Interviewer: The target is ribosome-binding factor A from a Candidatus Acetothermia bacterium: MNPRVKARIEAEIQRELSDIIATELRDPVLKEFLPDIVGVELSANGQRATVYVFAGDEALREAVLSALARDAGFLRTELAHRMDLRRVPTLRFAWEDPLKRWPL

The starting nanobody, numbered sequentially, is: QVQLVESGGGLVQAGGTLKLSCAASGSTSGISSMAWYRQAPGKQRELVASIFDDGSIVYADSVKGRFTISKDNAENTLYLRMNSLKPEDTAVYYCKALVDRRGGYYNYWGQGTQVTVSS

The predicted pose of the binder on its target:
Amino acid sequence: MNPRVKARIEAEIQRELSDIIATELRDPVLKEFLPDIVGVELSANGQRATVYVFAGDEALREAVLSALARDAGFLRTELAHRMDLRRVPTLRFAWEDPLKRWPL
Amino acid sequence: QVQLVESGGGLVQAGGTLKLSCAASGSTSGISSMAWYRQAPGKQRELVASIFDDGSIVYADSVKGRFTISKDNAENTLYLRMNSLKPEDTAVYYCKALVDRRGGYYNYWGQGTQVTVSS
Repeated sequence: MNPRVKARIEAEIQRELSDIIATELRDPVLKEFLPDIVGVELSANGQRATVYVFAGDEALREAVLSALARDAGFLRTELAHRMDLRRVPTLRFAWEDPLKRWPL
Repeated sequence: QVQLVESGGGLVQAGGTLKLSCAASGSTSGISSMAWYRQAPGKQRELVASIFDDGSIVYADSVKGRFTISKDNAENTLYLRMNSLKPEDTAVYYCKALVDRRGGYYNYWGQGTQVTVSS
């Protein structure tokens, strides 16, 4: 995949999923502990997307990731409705504290 | 409309125990979670513990192992049992309810109860 096209798709996924989670998803855990999407990594063939999230507190990791995992199908469906992609990637969620990653 | 009234705050020595209560009244159908938050002077309000309608519970790291959240559904009352209290736990403690309504989720807050832990 062209690196510029890949980066554009990643940015669009990040924008659309953030809005879907904030406005369309009815999950009380994610409403209580709304995560930020801090990055998206699309696989080379475009079939998988790793969505990096953080909710401000390590204590929230398990609850937030579990909620995103159970809602992944709904999120992919809503993403498909919003994006004109030939193939909508499957979604995988991972936790990333942007501040802790930096000071390795 | 949901009204939340906290009680059980007070002054306690370090190492002590308190039990906070939060009575919910009014249109209490649709409560999806109830939680305790706290705010110390000069700090932002922070989560202490949350309990969801499916029974799942989340604690802030600073209180894990010391505090226990529970809810009496028959009485619509939320509790926080606070053991091994530290001066750092000094704050106003707020009860919060997240309610699923037509048009989205709504937050309702209590007026708060003061907890002071002396060294």

Designer: Every structure and binding outcome here is predicted rather than measured.

Interviewer: The first round makes S33K and Y105D. The binder's Ser33 hydrogen-bonds to the target's Glu32, and its Tyr105 lies against Arg26, Pro28 and Lys31. True or false: affinity rises.

Designer: False; predicted affinity falls sharply, and no reliable pose emerges. Aspartate probably cannot replace the ring's broad surface, though lysine may also crowd Glu32.

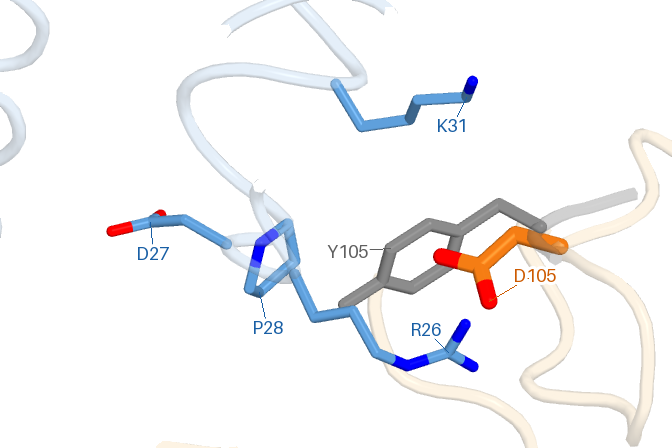
Y105D on the parent's pose near Arg26, Pro28 and Lys31, with the old side chain gray, the new orange and target residues blue. Only one of the repeated predictions is pictured each time, with dashes for its possible hydrogen bonds; a bond that most other predictions lack is treated as absent in the text.

Interviewer: Where do Y59R, L98V and Y105F stand against the parent, our best design so far? Tyr59 grazes the target's Ala59, while Leu98 joins Tyr105 against Pro28 and Lys31.

Designer: Far behind in the prediction, with no settled placement. Valine may be too short for that patch, but no change is isolated.

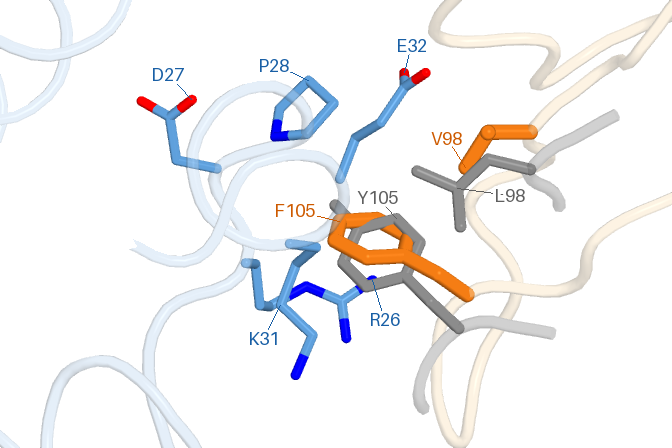
Y105F and L98V near the target's Arg26, Pro28, Lys31 and Glu32.

Interviewer: Tell me what A35H, F52S and Y105I do. Ala35 brushes Glu32, Tyr105 covers Pro28, and Phe52 in CDR2 rests on the target's Pro28, Val29, Glu32 and Phe33.

Designer: They greatly lower predicted affinity and leave the pose uncertain. Removing both aromatic rings probably strips away much of the hydrophobic contact.

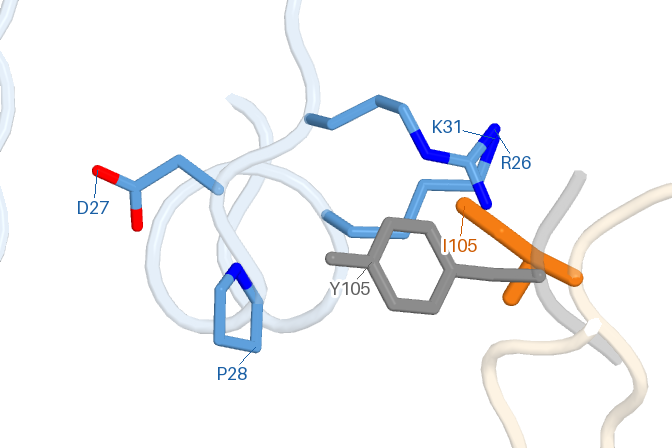
Y105I on the parent's pose, near the target's Arg26, Pro28 and Lys31.

Interviewer: In CDR3, Gly104 skims Arg26 next to Tyr105. Is the G104R, Y105F variant predicted to bind more strongly?

Designer: No, it appears comparable, so the parent stays. Arg104 finds no lasting contact, while Phe105 keeps tyrosine's partners. The hydroxyl seems dispensable, which points to Y59R or L98V in round two.

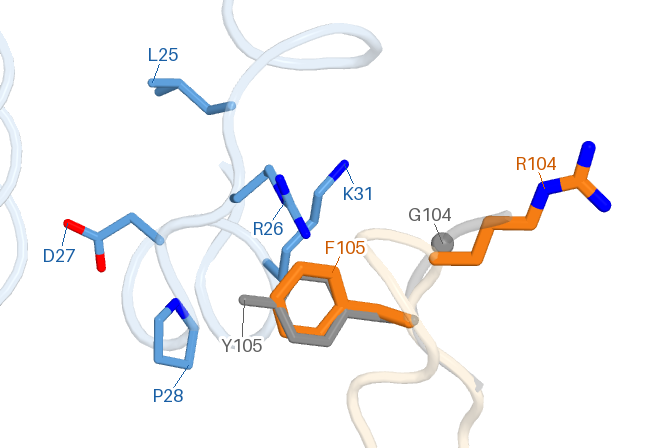
Y105F and G104R near the target's Arg26, Pro28 and Lys31.

Interviewer: Upgrade or downgrade: S50T, F52H and Y59F? Ser50 lightly meets Glu32 and Phe33, Phe52 presses on both, and Tyr59 grazes Ala59.

Designer: A large predicted downgrade, without a dependable pose. Histidine is smaller and more polar than phenylalanine, so it may suit the greasy patch poorly, though the other changes could contribute.

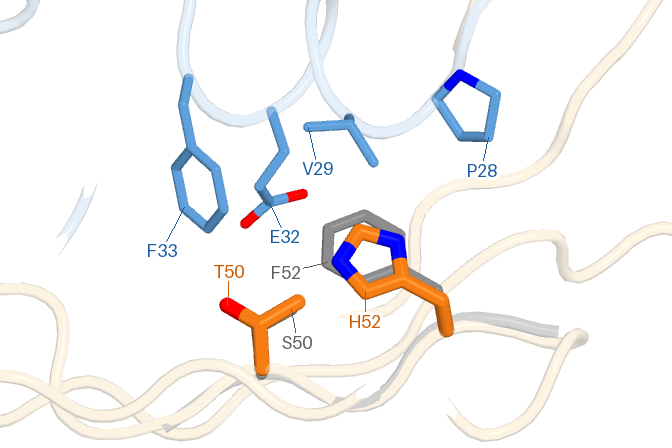
F52H and S50T on the parent's pose, near the target's Pro28, Val29, Glu32 and Phe33.

Interviewer: The binder's Val58 leans on Phe33, and Leu98 on Pro28 and Lys31. True or false: V58A with L98G boosts affinity.

Designer: False; computed affinity drops steeply, and the binder has no clear position. Both changes remove nonpolar bulk, probably leaving gaps.

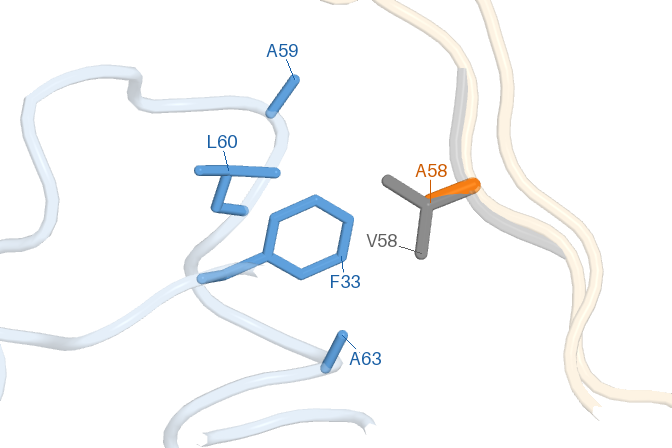
V58A on the parent's pose, near the target's Phe33, Ala59, Leu60 and Ala63.

Interviewer: Where does V58L with G104N stand? The old residues sit against Phe33 and at the edge of Arg26, respectively.

Designer: Far behind the parent, with no convincing predicted complex. Since position 104 accepted arginine, I suspect leucine fits poorly at 58, but that remains an inference.

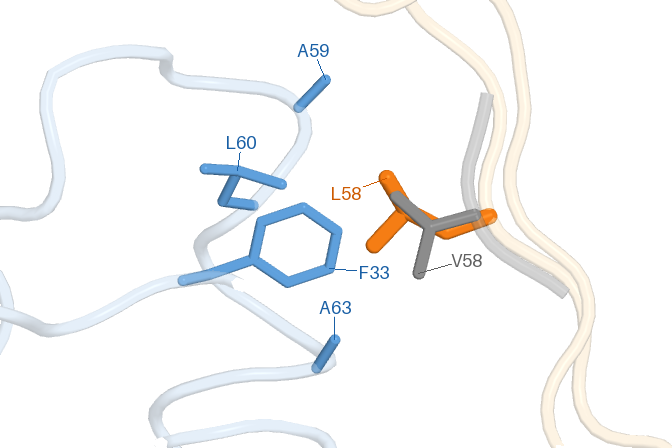
V58L near the target's Phe33, Ala59, Leu60 and Ala63.

Interviewer: Tell me what F52V and Y105W do. Both original rings touch Pro28.

Designer: They lower predicted affinity a great deal, and the pose becomes unreliable. Valine probably covers too little of Phe52's patch; tryptophan cannot be judged separately.

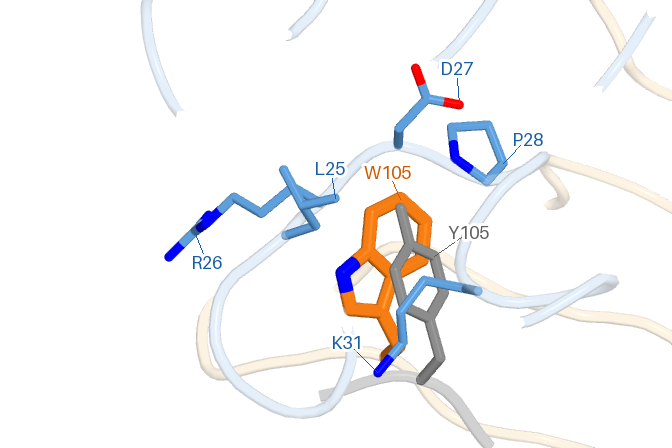
Y105W near the target's Arg26, Pro28 and Lys31.

Interviewer: In CDR1, Ser33 hydrogen-bonds to Glu32, which Ala35 only brushes. Is the S33A, A35N variant predicted to bind more strongly?

Designer: Yes, it appears stronger and becomes the parent. Ala33 gives up the hydrogen bond, but Asn35 makes one and also nestles against Glu32. Its amide may be better placed to serve the carboxylate, although the changes come as a pair.

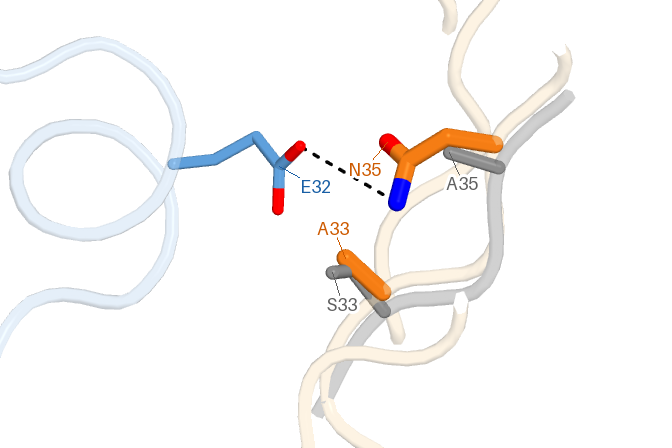
A35N and S33A beside the target's Glu32.

Interviewer: Upgrade or downgrade: D53L and K96N? Asp53 just reaches Pro28, and Lys96 forms a salt bridge with Glu32.

Designer: A major downgrade in the prediction, with no trustworthy pose. Asparagine is short and neutral, so Glu32 probably loses its charged partner.

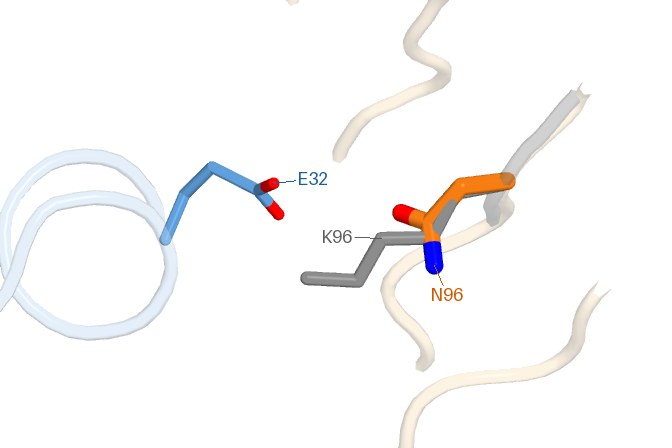
K96N on the parent's pose, beside the target's Glu32.

Interviewer: True or false: S56L, R101Y and G103P boost affinity. Ser56 and Gly103 have no consistent contacts, and Arg101 now only grazes Arg26.

Designer: True; predicted affinity rises, and all three carry forward. Leu56 lightly touches Val29 and Ala63, Tyr101 makes no stable contact, and Pro103's backbone hydrogen-bonds to Arg26. Proline may stiffen the loop usefully, even though the binder's Arg102 now sits near Arg26's like charge. The credit cannot be divided.

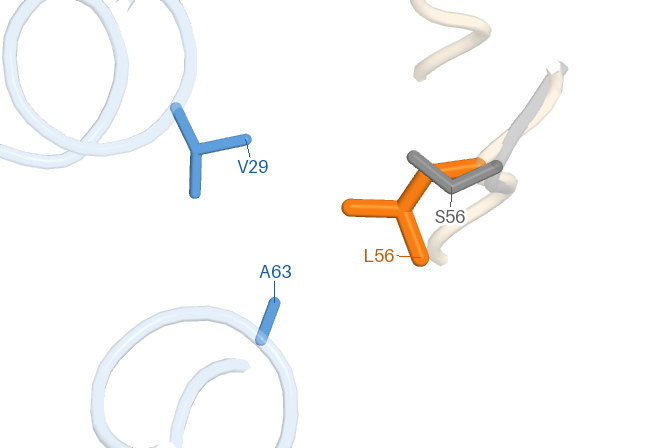
S56L near the target's Val29 and Ala63.

Interviewer: Where does K96D with Y105S stand? Lys96 pairs with Glu32, and Tyr105 spans Arg26, Pro28 and Lys31.

Designer: Far behind the new parent in the prediction, with the placement unresolved. Aspartate would repel Glu32, and serine offers little packing surface; either could be enough.

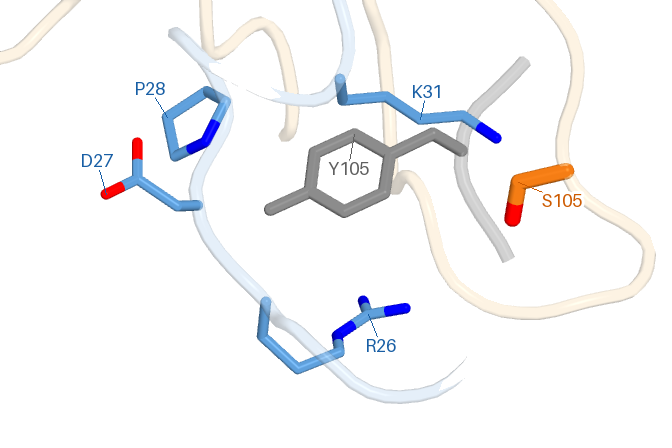
Y105S on the parent's pose, near the target's Arg26, Pro28 and Lys31.

Interviewer: Tell me what D54S and G104R do. Asp54 has no regular target partner, and Gly104 skims Arg26.

Designer: They raise predicted affinity, giving us a new parent. Ser54 has no regular partner either, and Arg104 only skims Arg26, so contacts don't explain the gain. G104R brought no benefit alongside Y105F earlier, so D54S or the altered loop may matter.

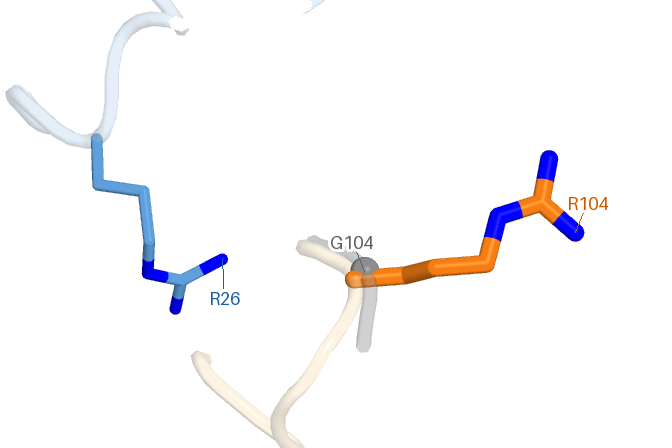
G104R beside the target's Arg26.

Interviewer: Is the L56I, Y59G, Y105I variant predicted to bind more strongly? Leu56 brushes Val29 and Ala63, Tyr59 brushes Ala59, and Tyr105 covers Arg26, Pro28 and Lys31.

Designer: No, it appears weaker. Ile56 grazes Val29 and Arg70, and Gly59 still grazes Ala59. Ile105 keeps Arg26 and Lys31 but loses Pro28, suggesting that a ring spans this patch better.

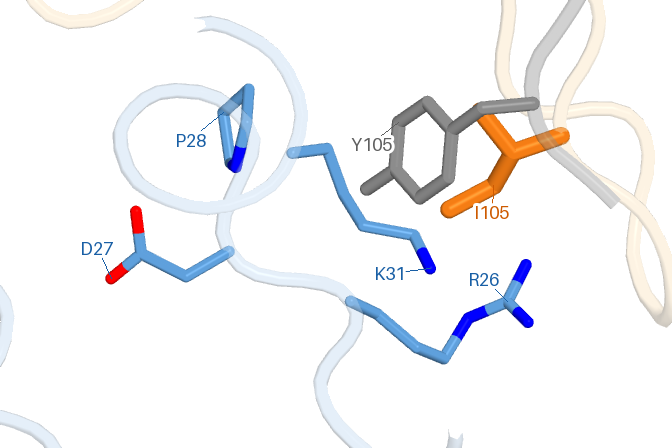
Y105I near the target's Arg26, Pro28 and Lys31.

Interviewer: Upgrade or downgrade: F52T and D100N? Phe52 sits on the patch around Val29 and Phe33, and Asp100 makes a salt bridge to Arg26.

Designer: A steep predicted downgrade, with no credible pose. Threonine shrinks the hydrophobic surface and asparagine removes the charge, so both plausibly hurt.

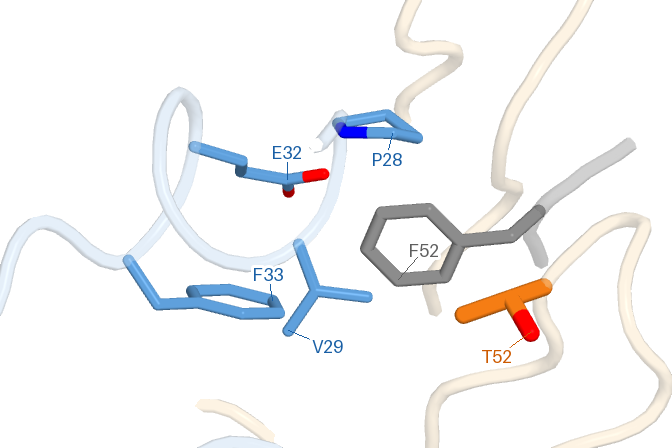
F52T on the parent's pose, near the target's Pro28, Val29, Glu32 and Phe33.

Interviewer: True or false: F52M with R104T boosts affinity. Phe52 contacts Pro28, Val29, Glu32 and Phe33, while Arg104 skims Arg26.

Designer: False; predicted affinity falls a long way. Met52 reaches the same residues and Thr104 still skims Arg26, but Asn35 loses its packing on Glu32, Val58 on Phe33, and Tyr105 on Pro28. Perhaps the rigid ring seats the whole interface better than flexible methionine, though R104T may share the blame.

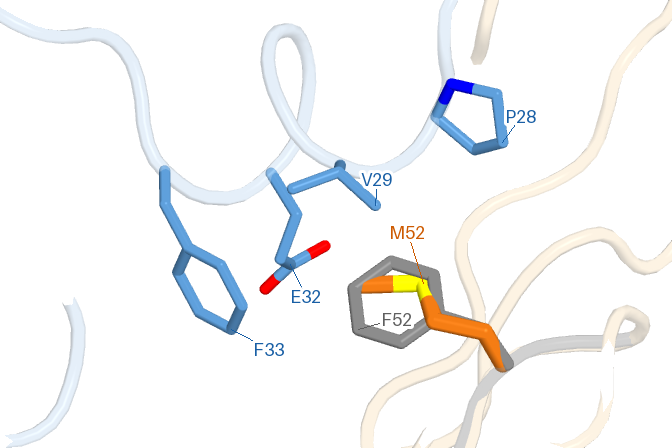
F52M near the target's Pro28, Val29, Glu32 and Phe33.

Interviewer: Which design comes out best?

Designer: The one from round thirteen, carrying S33A, A35N, D54S, S56L, R101Y, G103P and G104R. It has a confidently modelled interface and is predicted to bind far better than the start: QVQLVESGGGLVQAGGTLKLSCAASGSTSGISAMNWYRQAPGKQRELVASIFDSGLIVYADSVKGRFTISKDNAENTLYLRMNSLKPEDTAVYYCKALVDYRPRYYNYWGQGTQVTVSS

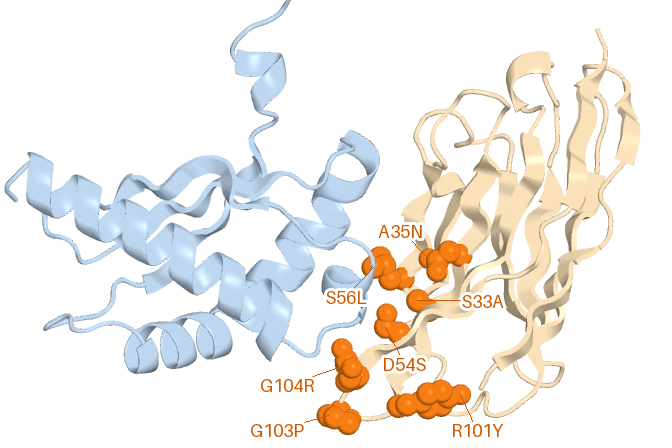
The final complex, with the target pale blue, the binder pale orange and side chains that differ from the start as orange spheres.

Interviewer: What does this target want from a binder?

Designer: The predictions favor hydrophobic cover over the target's Pro28, Val29 and Phe33. That means phenylalanine at binder position 52, leucine at 47 and 98, valine at 58, and tyrosine or phenylalanine at 105. The target's Glu32 is best served by hydrogen bonds from Asn35 and Tyr37 and the positive charge of Lys96. Its Arg26 pairs with the acidic Asp100 and the backbone of Pro103.

They argue against replacing Phe52, resizing Val58, shortening Leu98, losing the ring at 105, or removing either salt bridge. Those changes always came with others, so each warning is an inference. The predicted gains come from changing peripheral residues and rearranging hydrogen bonds to Glu32 while that core stays intact.